The target is a bacterial LytTR family transcriptional regulator, or possibly one domain of it: MNTKQPLIFTDCGKTCCLFPYDIIYVEADNIYSRIILTDQFIRIPYPIHLMQELLPDYFLRIHRSFLVNQNFITALYPTIILLSNGLRLPVPKKKYQWLKGCFESPIAGGGLKSGMPNVPARLS

The starting binder is a nanobody, numbered sequentially along its chain: DVQLVESGGGLVQPGGSLRLSCAASESISNFPAMAWYRQGPGEQRELVAVITSKGTTDYADSVKGRFTISRDNAKNMVYLLMSNLRPEDTAVYYCNRLPPGPWGQGTQVTVSS

A model of the two together, with the target as the first chain:
């Protein structure tokens, strides 16, 4: 289990706590981000660039608009990825070979991958 | 918690420019980001611009190309340079850190002929 600190943000005057391991993916929405969870989404005032800086390195920036938790990726096809919740996200042509390399190789950048069954190589 | 004081607002004609300032009571370099928000009459507060500790900036689509956020870590200052102002930019402007802390009083910007 990832030990990274939760993200803390304010939503309608309430302080909320968001654990990275619960996030399926992040979608850019103007200057905000939509955080896709198992049964809901939330919109937070964090641009996707900031989300990428704050989230653990198992989040992959597959698209200018998508930052995906690699632990939820179940399949890679030439133009899409399939997520464990059944959703499909687009993969740009220029990203496909890089992303395919993640699944066929140990962690890019030479790190050691352990403790995560059937998990793609981590990129950050 | 950090105290933030906004200033530099005022009345300006359409097409004009203003520079807002945000003075912080302590170092801003340790926050992941600093941001400007605005709240127009009868509207919810909305995020306008963000600058990260690494210097990356992001802008709401409505202000992109017209507003510039910047920071001066040595002076604990955050700025918002607003150019080519429009009546819809009329709002109280607030700065804050991300994640947000207590809100200041804000500074009123009014764009009217």
């Amino acid at each position: 289990m990832n030990t990274k600190q939760p993200l803390i943000f304010t939503d309608c005057g309430k302080t909320c706590c968001l654990f990275p391991y619960d996030i399926i993916y992040v979608e850019a929405d103007n200057i905000y981000s939509r955080i896709i969870l198992t049964d809901q989404f939330i919109r937070i005032p964090y641009p996707i660039h900031l989300m990428q800086e704050l989230l653990p390195d198992y989040f992959l920036r597959i698209h200018r608009s998508f930052l995906v938790n690699q632990n939820f990726i179940t399949a890679l096809y030439p133009t899409i990825i399939l997520l464990s919740n059944g959703l499909r996200l687009p993969v740009p042509k220029k990203k496909y070979q890089w992303l395919k390399g993640c699944f066929e190789s140990p962690i890019a950048g030479g790190g050691l991958k352990s403790g995560m069954p059937n998990v793609p190589a981590r990129l950050s | 918690d950090v105290q933030l004081v906004e200033s530099g607002g005022g009345l300006v004609q359409p097409g004009g420019s203003l520079r807002l300032s945000c003075a912080a009571s302590e170092s801003i370099s340790n926050f992941p980001a600093m941001a400007w928000y605005r709240q127009g009459p009868g509207e919810q507060r909305e995020l306008v611009a963000v600058i990260t500790s690494k210097g990356t900036t992001d802008y709401a689509d409505s202000v992109k190309g017209r507003f510039t956020i910047s920071r001066d870590n040595a002076k604990n200052m955050v700025y918002l340079l607003m150019s080519n102002l429009r009546p819809e930019d009329t709002a109280v402007y607030y700065c804050n850190r991300l994640p947000p802390g207590p809100w200041g009083q804000g500074t009123q910007v009014t764009v009217s002929s």

Every structure and binding effect here is predicted by computation, not measured in a laboratory.

We begin in the binder's CDR2, with serine in place of Thr56 and isoleucine in place of Asp58. Both original residues rest against the target's His49, and Asp58 also hydrogen-bonds to it and touches Ile31 and Pro47. The pair is predicted to leave the binder binding much less tightly. No reliable complex emerges. Isoleucine cannot make the aspartate's hydrogen bond, which may be the cause, though two things change at once. The starting design remains our baseline.

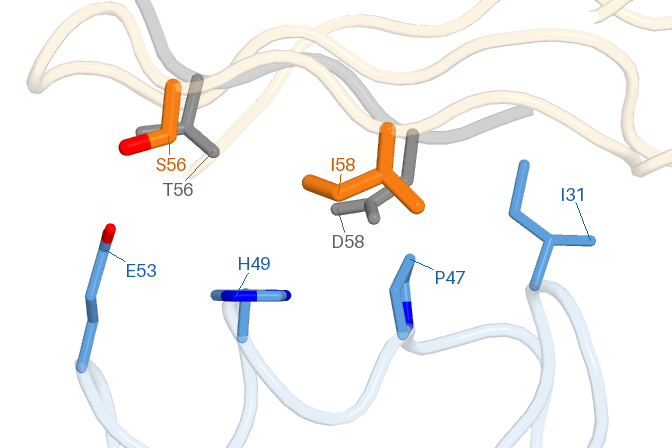
Isoleucine 58 and serine 56 near target Ile31, Pro47, His49 and Glu53, with old side chains gray, new ones orange and target residues blue. These views use one predicted model apiece and draw its polar contacts as dashes; the text follows the consensus of the predictions, so the two can differ.

Next comes valine in place of Lys54, with lysine in place of Pro100 in CDR3. The originals only graze the target, at Glu53 and Thr10 respectively. After these substitutions, the binder is expected to bind far more loosely. Its position becomes uncertain, and such light contacts do little to explain why.

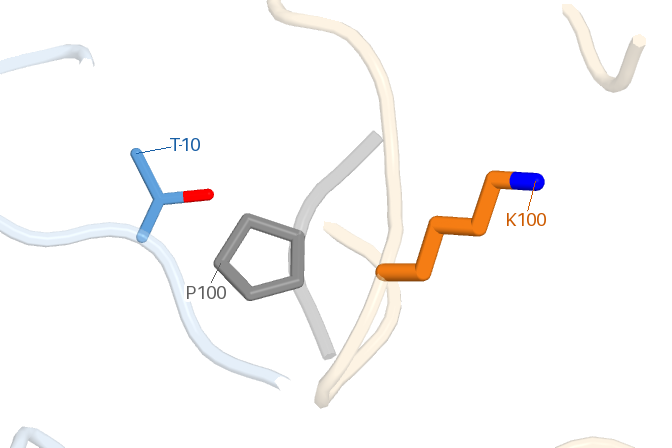
Lysine 100 by target Thr10, overlaid on the baseline pose.

Now take lysine in place of Pro100 alone, again beside the target's Thr10. The predicted effect is strongly unfavorable. Here too there is no dependable pose, so this substitution is enough to do the damage. Proline restricts the backbone, and it may be holding CDR3 in shape.

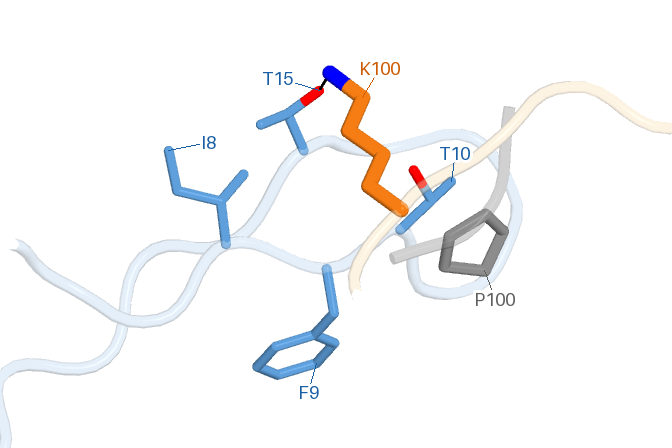
Lysine 100 with target Ile8, Phe9, Thr10 and Thr15.

The next variant has asparagine in place of Pro32, in CDR1, and glycine in place of Pro99. Pro32 lies against the target's Leu54, while Pro99 brushes Ile8 and Tyr46. As modelled, this leaves the binder holding on much less tightly. The complex is poorly defined, perhaps because two loops become more flexible and a hydrophobic contact turns polar.

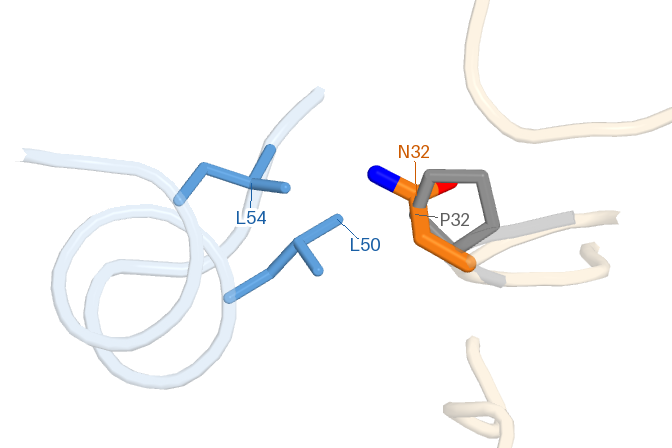
Asparagine 32 by target Leu50 and Leu54, overlaid on the baseline pose.

What about methionine in place of Pro100, at that faint contact with the target's Thr10? After this substitution, the binder is predicted to bind much more loosely, with no trustworthy pose. An uncharged chain fares like lysine, which suggests that losing the proline matters more than gaining a charge.

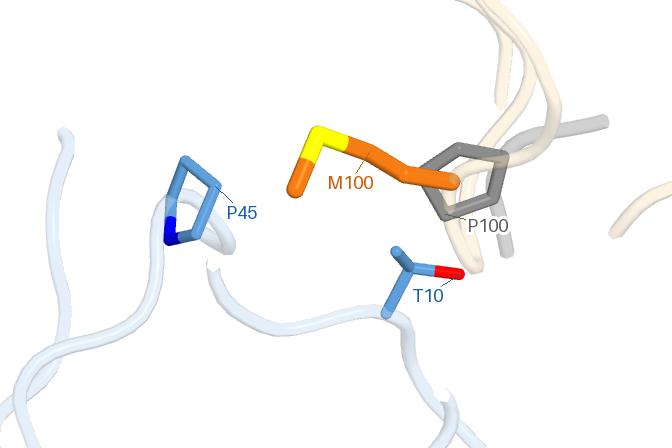
Methionine 100 with target Thr10 and Pro45.

Then we have valine in place of Pro99 and alanine in place of Pro100, where the prolines skim the target's Ile8, Tyr46 and Thr10. The prediction is heavily unfavorable. Even these compact side chains give no settled complex, consistent with a structural role for one or both prolines.

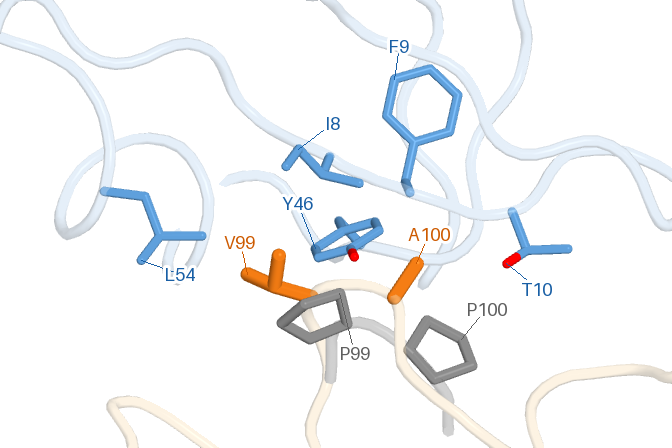
Valine 99 and alanine 100 with target Ile8, Phe9, Thr10, Tyr46 and Leu54.

Back in CDR2, consider asparagine in place of Asp58, the hydrogen-bond partner of the target's His49. This is expected to leave the binder binding far less tightly. No clear placement is found. Asparagine is nearly the same size but neutral, so the site seems to need the carboxylate, for its charge or its accepting oxygens.

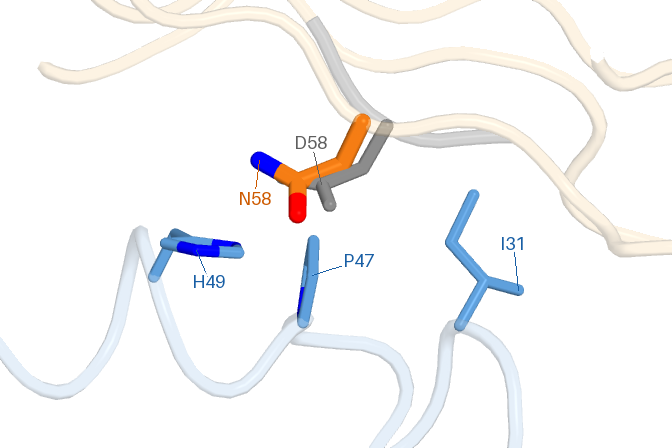
Asparagine 58 with target Ile31, Pro47 and His49.

Nearby we put valine in place of Thr52, which sits against Leu50 and Glu53 on the target's helix. After this substitution, the binder is predicted to bind much more loosely, and its pose is unresolved. Valine has threonine's shape with a methyl for the hydroxyl, so a hydroxyl may be needed beside the glutamate.

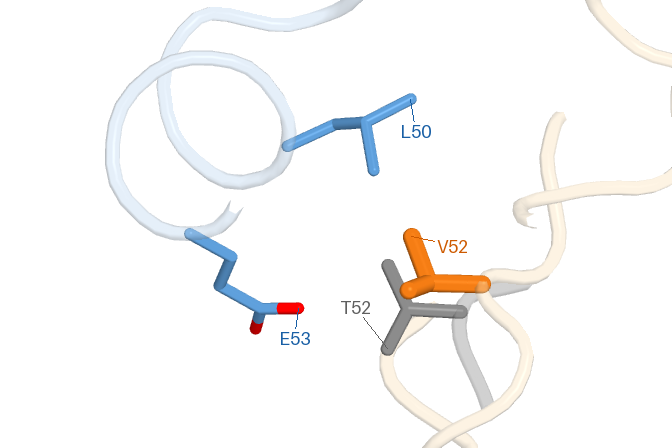
Valine 52 with target Leu50 and Glu53.

Now comes serine in place of Thr52, with leucine in place of Tyr59. The threonine contacts the target's Leu50 and Glu53, and the tyrosine just reaches Asn30 and Ile31. The predicted effect is favorable, and this becomes the baseline. Ser52 hydrogen-bonds to Glu53, Leu59 stays peripheral, and the binder's Ala60 settles against Ile31. Shedding a methyl may let the hydroxyl aim better, although either substitution could contribute.

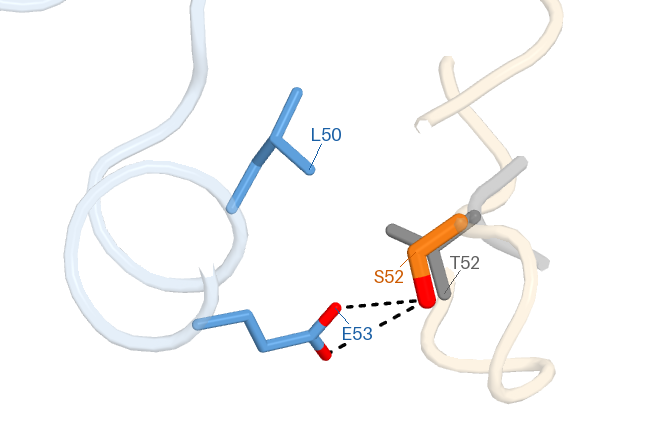
Serine 52 with target Leu50 and Glu53.

From there, we try threonine in place of Ser52 and isoleucine in place of Leu98. The serine bonds to the target's Glu53, while the leucine lightly touches Pro45, Tyr46 and Leu50. As modelled, the pair leaves the binder binding less tightly. Ile98 packs against Tyr46 and Leu50, but binder positions 52 and 56 both lose hydrogen bonds to Glu53, and Val50 slips off the target's Ile31. Those losses plausibly outweigh the packing, and we keep the baseline.

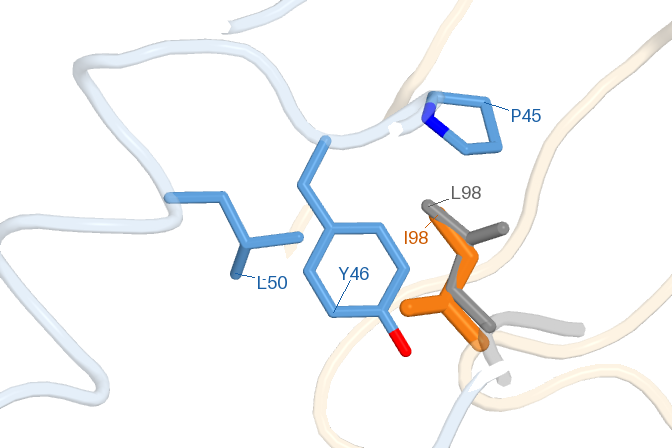
Isoleucine 98 with target Pro45, Tyr46 and Leu50.

The next variant has leucine in place of Val50 and arginine in place of Lys54. The valine meets the target's Ile31 and Pro47, and the lysine now lies along Glu53. After these substitutions, the binder is expected to bind far more loosely. The new leucine keeps Pro47 but trades Ile31 for the target's Leu50, while arginine stays on Glu53. Crowding is possible, but the contacts hardly explain so large a drop.

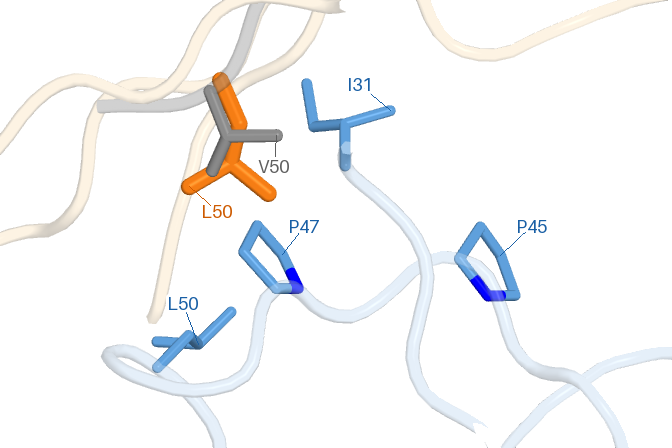
Binder leucine 50 with target Ile31, Pro45, Pro47 and Leu50.

Now we put lysine in place of Ser52, the partner of the target's Glu53, and leucine in place of Pro99, which grazes Ile8 and Tyr46. The forecast is strongly unfavorable, with no credible pose. Lysine complements glutamate in charge but may be too long here, and the missing proline could equally be responsible.

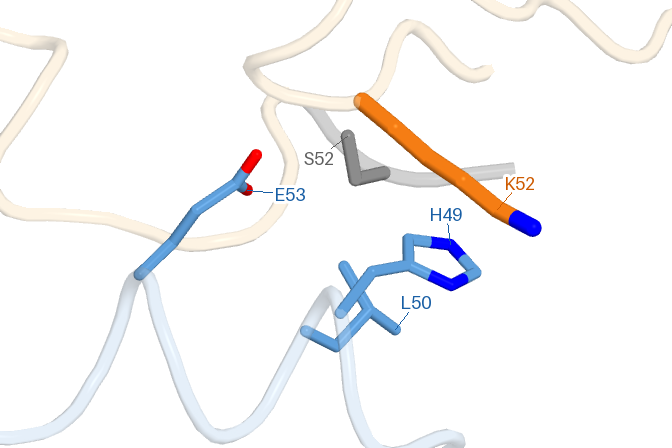
Lysine 52 with target His49, Leu50 and Glu53.

Consider tyrosine in place of Leu98, which makes only glancing contact with the target's Pro45, Tyr46 and Leu50. This is predicted to leave the binder binding more tightly, and we carry it forward. Tyr98 packs against all three and hydrogen-bonds to the backbone of Pro45. The binder's Pro100 gains contact with Ile8, though its Val50 leaves Ile31. The ring seems to fill space that leucine left open, while the hydroxyl can satisfy a backbone group.

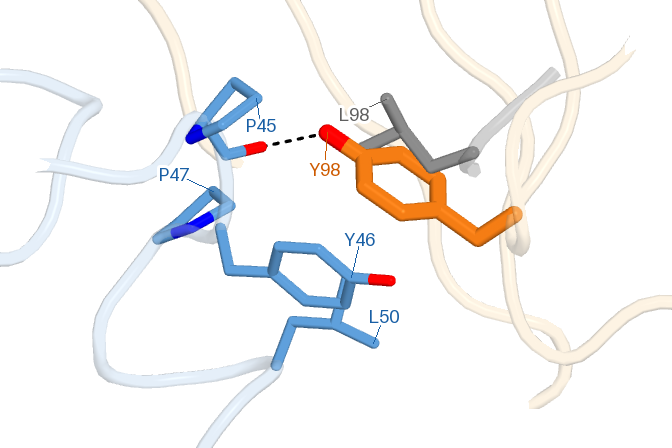
Tyrosine 98 with target Pro45, Tyr46, Pro47 and Leu50.

Then comes histidine in place of Tyr98, with its packing and its bond to the target's Pro45. After this substitution, the binder is predicted to bind more loosely. Histidine keeps the hydrogen bond and touches Tyr46 and Leu50, but packing on Pro45 is lost, as is the contact of the binder's Pro100 with Ile8. The smaller, more polar ring apparently fills the site less well, so tyrosine stays.

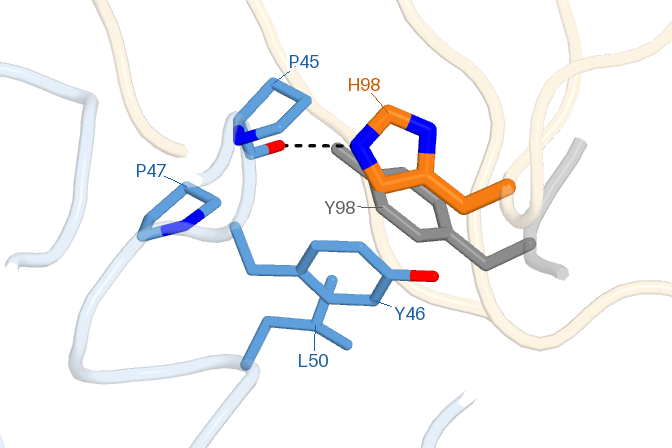
Histidine 98 with target Pro45, Tyr46, Pro47 and Leu50.

Next is tryptophan in place of both Asp58 and Tyr98, which hydrogen-bond to the target's His49 and Pro45 respectively. The computed effect is heavily unfavorable, and no convincing complex forms. The bulky rings may not fit, but losing Asp58 could be enough, so we learn little about tryptophan at 98.

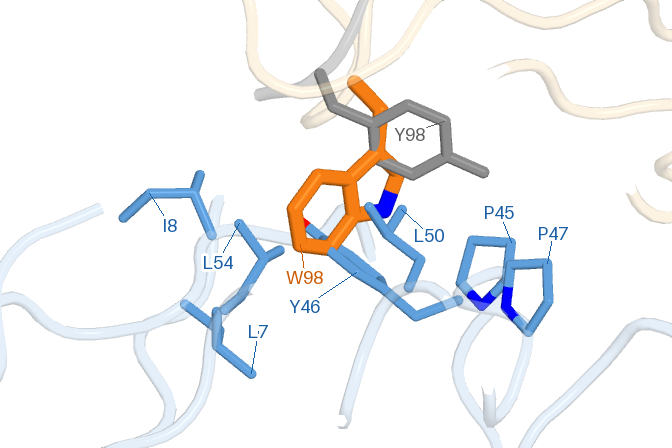
Tryptophan 98 near target Pro45, Tyr46, Pro47 and Leu50, overlaid on the baseline pose.

Now take valine in place of Pro32, against the target's Leu54, and asparagine in place of Tyr98, against Pro45, Tyr46 and Leu50. As modelled, these leave the binder binding much less tightly. Val32 touches Leu50 and Leu54, and Asn98 keeps the backbone hydrogen bond but packs only on Tyr46. The binder's Val50 regains Ile31, while Ala33 loses Leu50 and Pro100 loses Ile8. The hydrogen bond alone seems insufficient, though valine may share the blame.

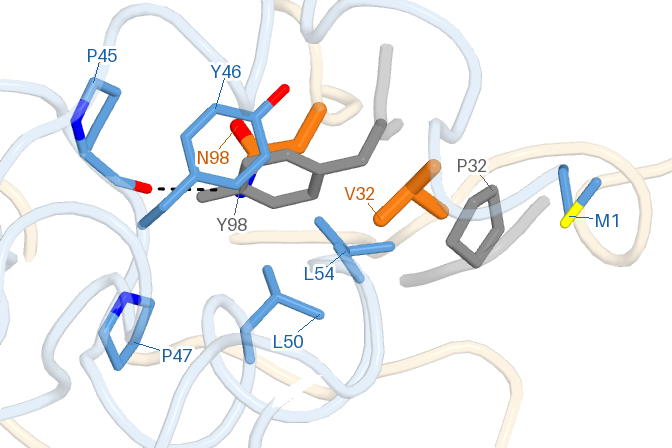
Asparagine 98 and valine 32 with target Pro45, Tyr46, Pro47, Leu50 and Leu54.

We also try leucine in place of both Asp58 and Pro99. The aspartate bonds to the target's His49, and the proline now rests on Ile8. After these substitutions, the binder is expected to bind far more loosely, without a reliable pose. Losing the carboxylate, the backbone restraint or both could account for it.

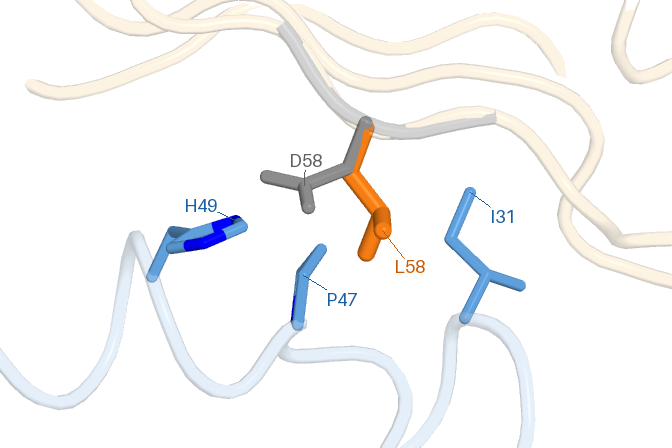
Leucine 58 by target Ile31, Pro47 and His49, overlaid on the baseline pose.

The best design overall carries Ser52, Leu59 and Tyr98. Its interface is confidently modelled, and it is predicted to bind far more tightly than the start: DVQLVESGGGLVQPGGSLRLSCAASESISNFPAMAWYRQGPGEQRELVAVISSKGTTDLADSVKGRFTISRDNAKNMVYLLMSNLRPEDTAVYYCNRYPPGPWGQGTQVTVSS

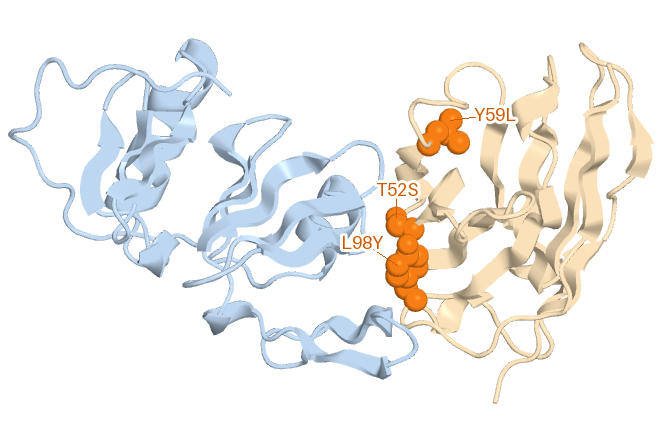
The final complex, target pale blue and binder pale orange, with the substituted side chains as orange spheres.

So what does this target want? The predictions favor aspartate at binder position 58, facing His49, and a small hydroxyl side chain at 52, facing Glu53 alongside the binder's Thr56 and Lys54. At 98 they favor tyrosine, which both covers the target's Pro45, Tyr46 and Leu50 and bonds to its backbone.

Around these, the binder's Pro32 and Ala33 cover the helix leucines, Val50 meets Pro47, and Pro99 and Pro100 lie on Ile8. Framework residues Leu47 and Asp61, never varied here, add backbone hydrogen bonds with the target's Tyr32 and Asn30.

The predictions argue against replacing Asp58, even with asparagine, removing the hydroxyl at 52, or shrinking the ring at 98. They also favor keeping Pro100, however light its contacts look, and probably Pro32 and Pro99, though those two are only ever changed alongside another residue.